A minibinder against an Arm DNA-binding domain-containing protein

A phenylalanine on a beta strand, touched by two of the binder's helices, is the landmark of this site on the Arm DNA-binding domain-containing protein from Flavobacterium columnare. Every structure and binding effect described here is computed, not measured.

Target sequence: MASINFRLKSKKSDWSTIYVRFKQGSQFDAEASTGLETPSERWSESKQEILSTKEVNYIAVNKKLNEFKIYLKNE

Starting minibinder, 74 residues: MNEEKKRLVRFAFRIAKHLAKLIIDAHKEIGISKSTVRRALASVFAFFRSARRQLGGGEEDEEEEEEFLRLFRL

This is the structural model for those sequences.
């Protein structure tokens, strides 16, 4: 019914803010900033995560994103 | 407004609340700047207002808006 996806604000920048997009068909489509940033080259749209897992900050970012997805899945 | 839209509005509010919490936690734990927090929270507020508008929300949701504003102070 409703779908939620993370996406980058801009793919043209070296760094971009991760947004969450909430869609309900064609009637509702809105996004909000997570405040989290990633190097654009490391973001995986298909995996919905930052691919560099050795850096502590990005591990923490991925963890927050996953916790958010889990919370919404249970709704 | 029908029950399906009411449910979606409540769901949007829960999304916004949880996202605001994520942003505040990111400030504390990851160290995103206070200006980033303010911009992100403003974006979350705009998201909720957009959801209310698109789904036919009414004036009776002012309590939820006030709750958002209180989160902004943290």
């Amino acid at each position: 019914m409703a779908s939620i996806n993370f996406r980058l604000k801009s793919k043209k920048s070296d760094w971009s803010t991760i947004y969450v997009r909430f869609k309900q068909g064609s009637q509702f489509d809105a996004e909000a900033s997570t405040g989290l940033e990633t190097p654009s080259e490391r973001w995986s749209e298909s995996k919905q995560e930052i691919l560099s897992t050795k850096e502590v900050n990005y591990i923490a970012v991925n963890k927050k994103l996953n916790e958010f997805k889990i919370y919404l899945k249970n709704e | 407004m029908n029950e399906e839209k009411k449910r979606l509005v409540r769901f949007a509010f829960r999304i916004a609340k949880h996202l605001a919490k994520l942003i505040i936690d990111a400030h504390k734990e990851i160290g995103i700047s206070k200006s980033t927090v303010r911009r992100a929270l403003a974006s979350v507020f705009a998201f909720f207002r957009s959801a209310r508008r698109q789904l036919g929300g009414g004036e009776e949701d002012e309590e939820e808006e006030e709750e958002f504003l209180r989160l902004f102070r943290l």

That phenylalanine is target F22. Binder helix 1 runs past it and along the target helix bearing K64, F68 and L72, while binder helix 2 follows the target from F28 to G35. Mutated positions always belong to the binder, and the residues they touch to the target. Each trial modifies the current lead, initially the starting design.

Trial 1 is S43L+A51S, in helix 2. S43 hydrogen-bonds to the backbone of target S33, and A51 rests against target F28. With this pair, predicted association deteriorates sharply. No reliable bound arrangement emerges. Leucine cannot make serine's hydrogen bond, which may matter, but A51S could share the blame.

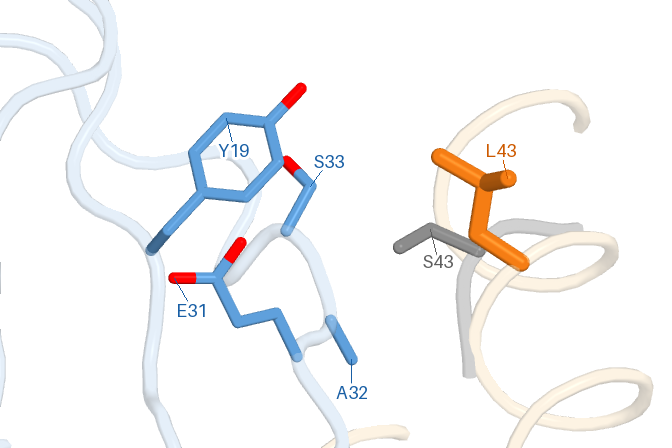
S43L near target E31, A32 and S33, with the old side chain gray, the new one orange and target residues blue. Here and below, any dashes link polar atoms that lie close in one sampled model; the text goes by what most predictions agree on, which may be fewer bonds.

Trial 2 is I15Q+S50P. I15, in helix 1, contacts target F22 and L72, while S50, in helix 2, grazes F28 and A30. The pair is predicted to be highly detrimental, and the binder's placement becomes uncertain. A polar amide in a greasy patch and a proline within a helix are both plausible causes.

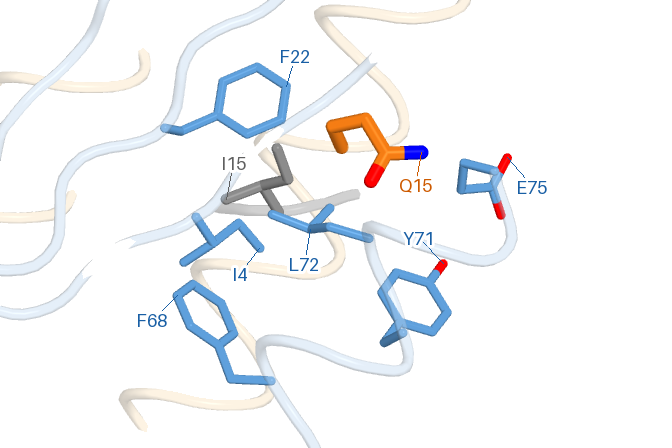
I15Q among target I4, F22, F68 and L72.

Trial 3, R7W+V44L, changes marginal contacts: R7 brushes target M1, and V44 skims A32 and S33. The binder ends up binding worse in the prediction. W7 finds no steady partner, L44 stays marginal, and binder L19 and L22 both lose target T34, suggesting that added bulk shifts helix 1.

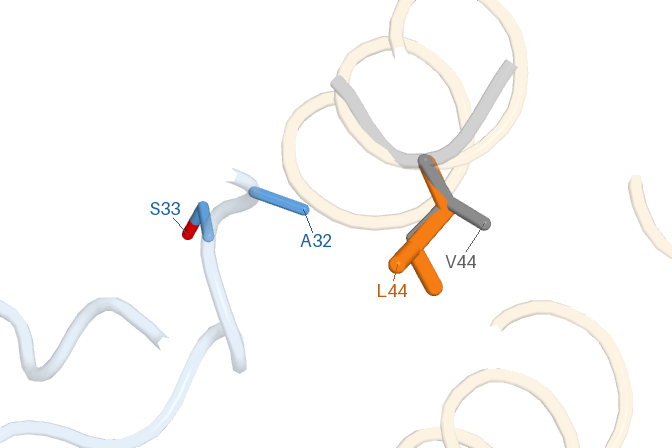
V44L beside target A32 and S33.

Trial 4 is R14L+A51M, replacing a salt bridge to target E75 and a small contact with F28. As modeled, it leaves binding about the same, so it is not kept. L14 still touches E75, and M51 reaches target F22 as well as F28. Either the bridge is dispensable or the new packing offsets its loss.

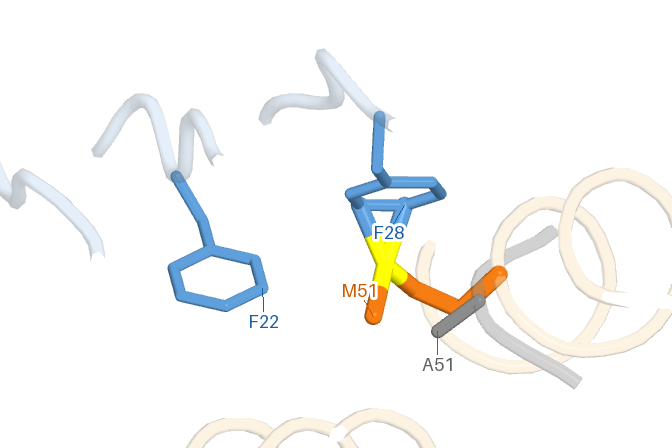
A51M beside target F22 and F28.

Trial 5 is I15M+T36R, where I15 lies against target F22 and L72, and T36 against G35. The prediction is a regression from the current lead. M15 keeps those partners and R36 gains a salt bridge to target E37, but binder L19 loses A32, and L22 loses T34 and L36. The new bridge apparently cannot repay the disturbed packing.

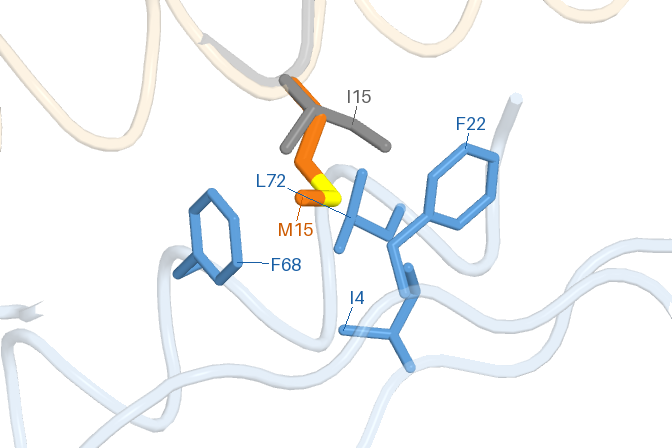
I15M among target I4, F22, F68 and L72.

Trial 6 is R14I+L22V+E29W. R14 and E29 pair with target E75 and K64 respectively, and L22 nestles among T34, L36, K64 and F68. The mutations render the binder far less potent in the prediction, with no dependable complex. Shortening a central side chain while removing both salt bridges may be too much.

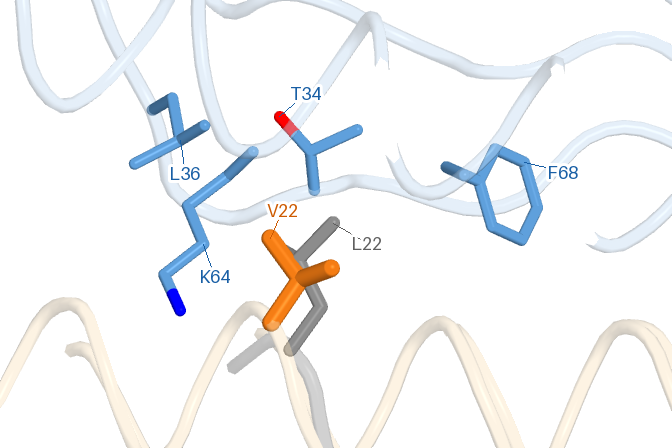
L22V among target T34, L36, K64 and F68.

Trial 7 is L8H+L22Y+A40I. L8 touches target Q24, L22 fills that same pocket, and A40 grazes S33 and G35. With these mutations, modeled association deteriorates greatly. The binder has no clear placement; crowding by tyrosine or isoleucine is one possible reason.

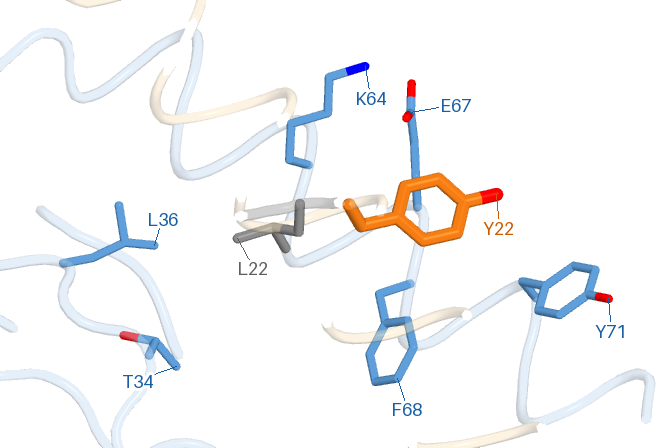
L22Y near target T34, L36, K64 and F68.

Trial 8 is E4D+V44M, at positions that only brush target M1 and the A32–S33 stretch, respectively. It is predicted to be detrimental to binding. D4 makes no steady contact, while M44 reaches target T34 and binder L22 and I23 lose it. Methionine seems to displace existing packing.

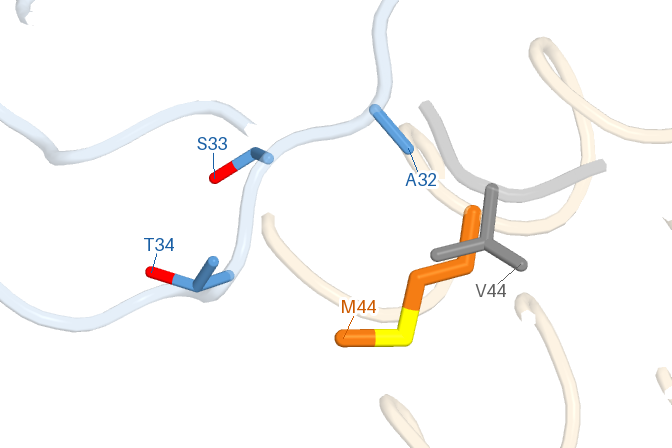
V44M beside target A32, S33 and T34.

Trial 9 is L19F+L22F+F47M. Both leucines touch target T34 and F68, and F47 spreads over target F22, F28 and A30 through A32. The binder ends up with weaker predicted binding. The new ring at 19 gains V20 but loses T34, the ring at 22 loses L36, and M47 keeps only A30 and E31. Lost aromatic packing at 47 may contribute.

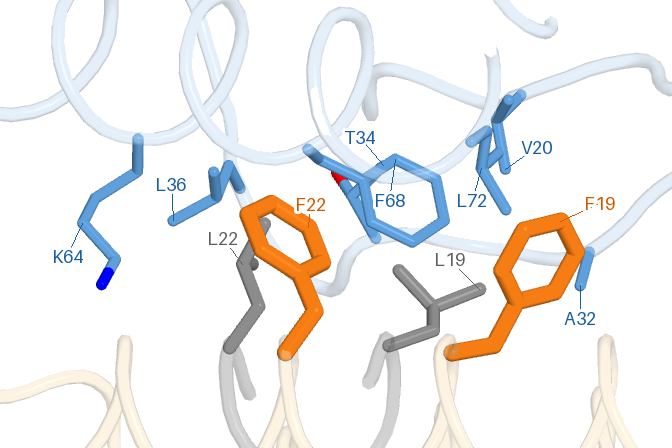
L19F+L22F among target V20, A32, T34, K64 and F68.

Trial 10 is I15L+L19I+V44F. I15 contacts target F22 and L72, L19 contacts A32, T34 and F68, and V44 skims the strand at S33. In the model this severely impairs binding, leaving no trustworthy complex. Leucine and isoleucine differ only in branching, so shape may matter here, although the bulky F44 could also be responsible.

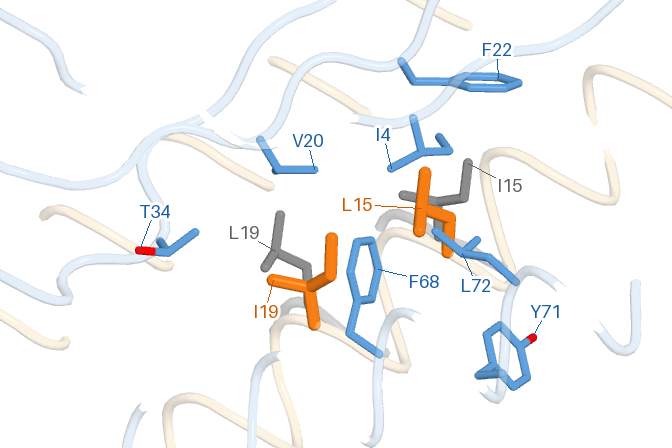
I15L+L19I among target V20, F22, T34, F68 and L72.

Trial 11 is L8T+H18A. L8 touches target Q24, and H18 lies against F68 and Y71. The prediction is an improvement, and this design becomes the current lead. A18 keeps both aromatic partners, T8 keeps Q24, and binder T8 and A12 now reach target F22. Smaller side chains may let helix 1 settle closer, even though binder D25 loses its salt bridge to K64.

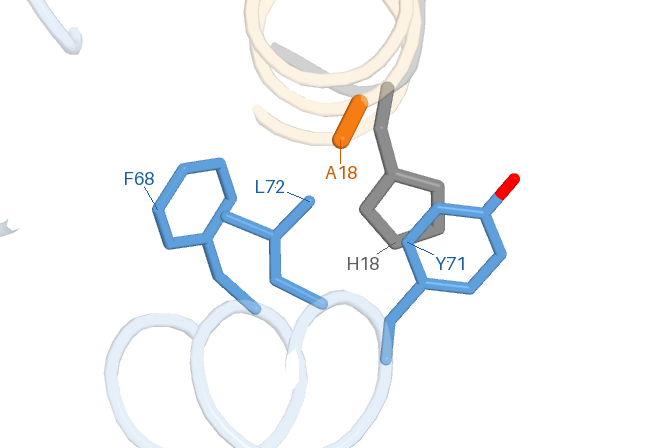
H18A beside target F68, Y71 and L72.

Trial 12 is F11D+I15V+L55F. In the current lead, F11 and I15 touch target I4 and F22, I15 also touches L72, and L55 meets F28. The mutations render the binder more potent in the prediction, and all are carried forward. D11 retains only target F22, while V15 and F55 keep their predecessors' partners. Binder R14 gains a hydrogen bond to the L72 backbone, A18 reaches L72, and L19 regains A32. Closer seating is again plausible, but no single mutation can be credited.

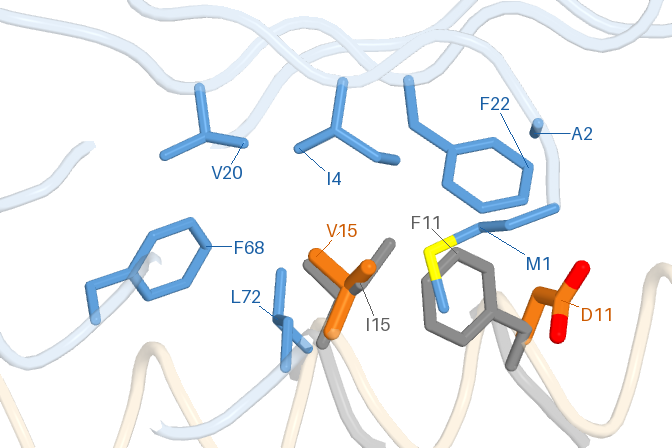
F11D+I15V near target I4, V20, F22 and L72.

Trial 13 is I30L+V44I+S50G. I30 contacts target A60 and V61, V44 skims A32 and S33, and S50 now rests on F28. With these mutations, predicted association deteriorates steeply. L30 loses A60, I44 remains peripheral, and G50 scarcely reaches F28. Such modest changes hardly explain the drop, though glycine may also loosen helix 2.

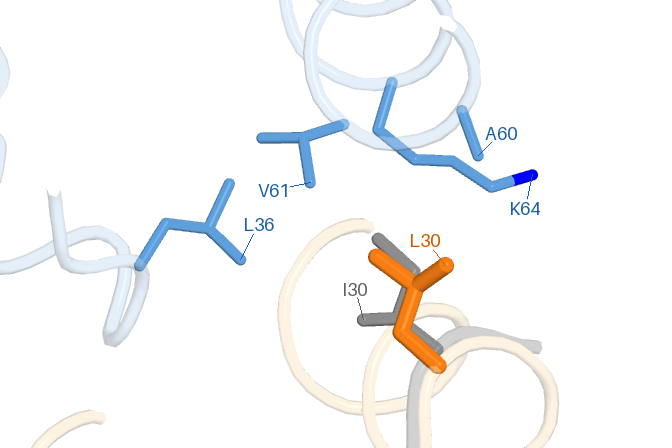
I30L near target L36, A60, V61 and K64.

Trial 14 is D11E+A51L, enlarging residues that touch target F22 and F28 respectively. It is predicted to be detrimental. Both contacts persist, but binder S50 loses F28 and Q54 loses its hydrogen bond to the target Q27 backbone. Size alone at 51 is a doubtful explanation, since methionine appeared tolerable in trial 4.

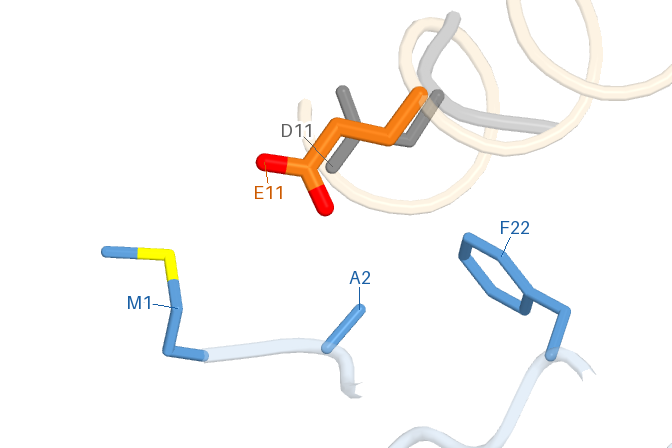
D11E near target M1, A2 and F22.

Trial 15 is A26L+F45L+A46G. A26 grazes target L36, and the other two have no steady target contact. The binder ends up binding worse in the model. L26 reaches target K64, but binder L22 loses L36 and S50 loses F28. Positions 45 and 46 stay off the interface, so any effect of theirs probably acts through the binder's fold.

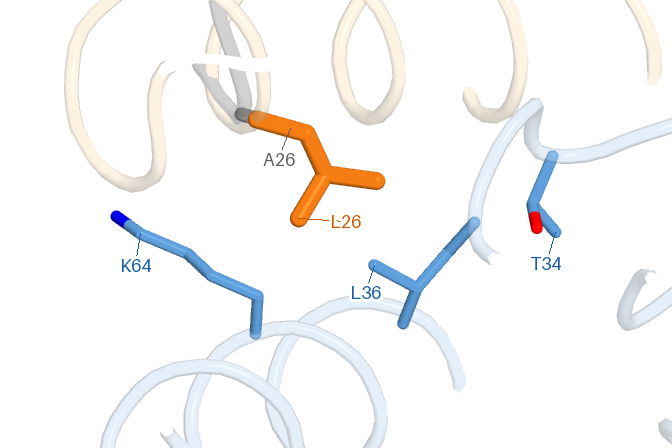
A26L near target T34, L36 and K64.

Trial 16 is D25Q+E29R. Both acids touch target K64, with E29 forming a salt bridge and D25 also lying near the like-charged E67. As modeled, the pair greatly impairs binding, and no convincing complex forms. Placing arginine beside lysine probably costs more than relieving the repulsion from E67 gains.

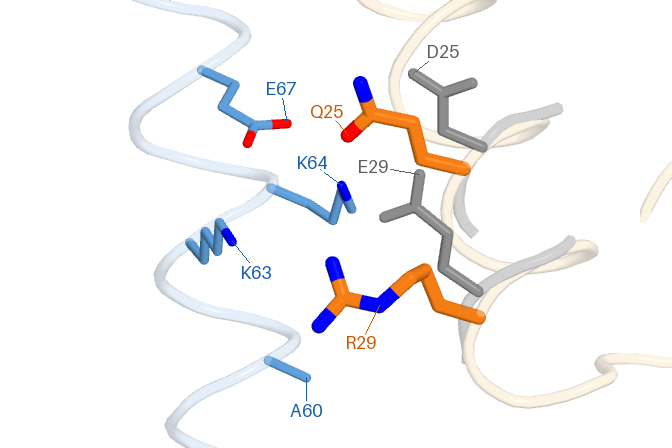
D25Q+E29R, laid onto the earlier design's pose, near target A60, K63, K64 and E67.

Trial 17 is L22F+F55M. L22 sits among target L36, K64 and F68, and F55 meets F28. The prediction is a regression from the current lead. The new ring adds target T34 and L65, but binder D25 and E29 stop packing against K64, and M55 leaves F28. Extra contacts in one pocket apparently do not offset losses elsewhere.

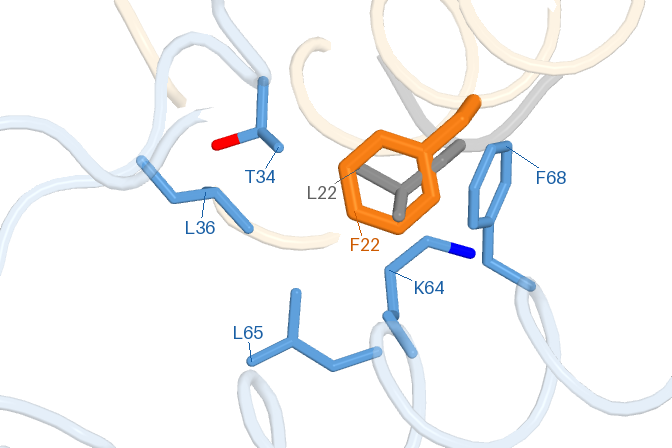
L22F among target T34, L36, K64, L65 and F68.

Trial 18 is D11M+A18P+L69R. D11 touches target F22, A18 touches F68, Y71 and L72, and L69, in helix 3, has no steady contact. The mutations render predicted binding far weaker. M11 keeps its partner and R69 stays off the interface, but P18 loses L72, and binder T8 and V15 lose target F22. Proline plausibly distorts helix 1.

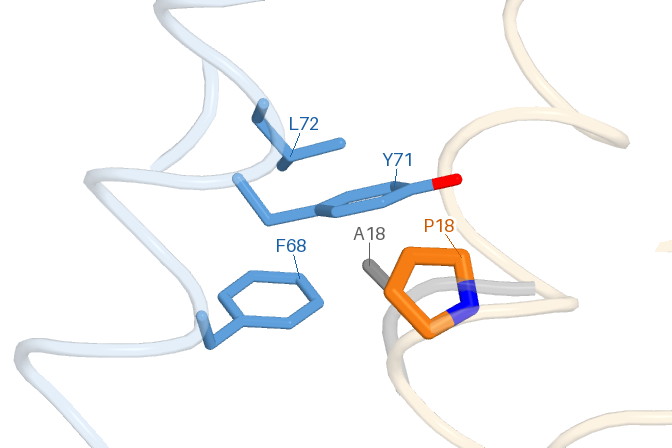
A18P beside target F68, Y71 and L72.

The best design overall comes from trial 12. It carries L8T+F11D+I15V+H18A+L55F and is predicted to bind far better than the start.

Final sequence: MNEEKKRTVRDAFRVAKALAKLIIDAHKEIGISKSTVRRALASVFAFFRSARRQFGGGEEDEEEEEEFLRLFRL

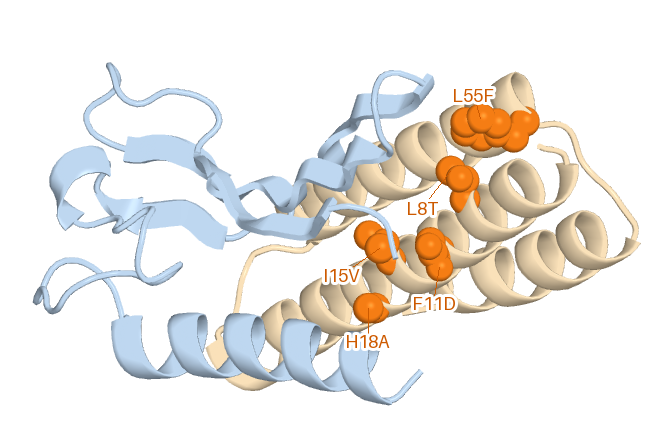
The final complex, with the target pale blue, the binder pale orange and side chains that differ from the start as orange spheres.

Against this target, the predictions favor compact side chains where helix 1 crosses target F22, F68, Y71 and L72: threonine at binder position 8, aspartate at 11, beta-branched valine at 15 and alanine at 18. Further along, they favor leucines at 19 and 22 against target F68, an acid at 29 facing K64, and isoleucine at 30 against A60 and V61. On helix 2, they favor serine at 43 for the target S33 backbone and phenylalanines at 47 and 55 around target F28. They disfavor enlarging binder V44, aromatic rings at binder position 22, positive charge facing target K64, and proline or glycine within the interface helices. Because every trial combines mutations, each single-position preference remains an inference.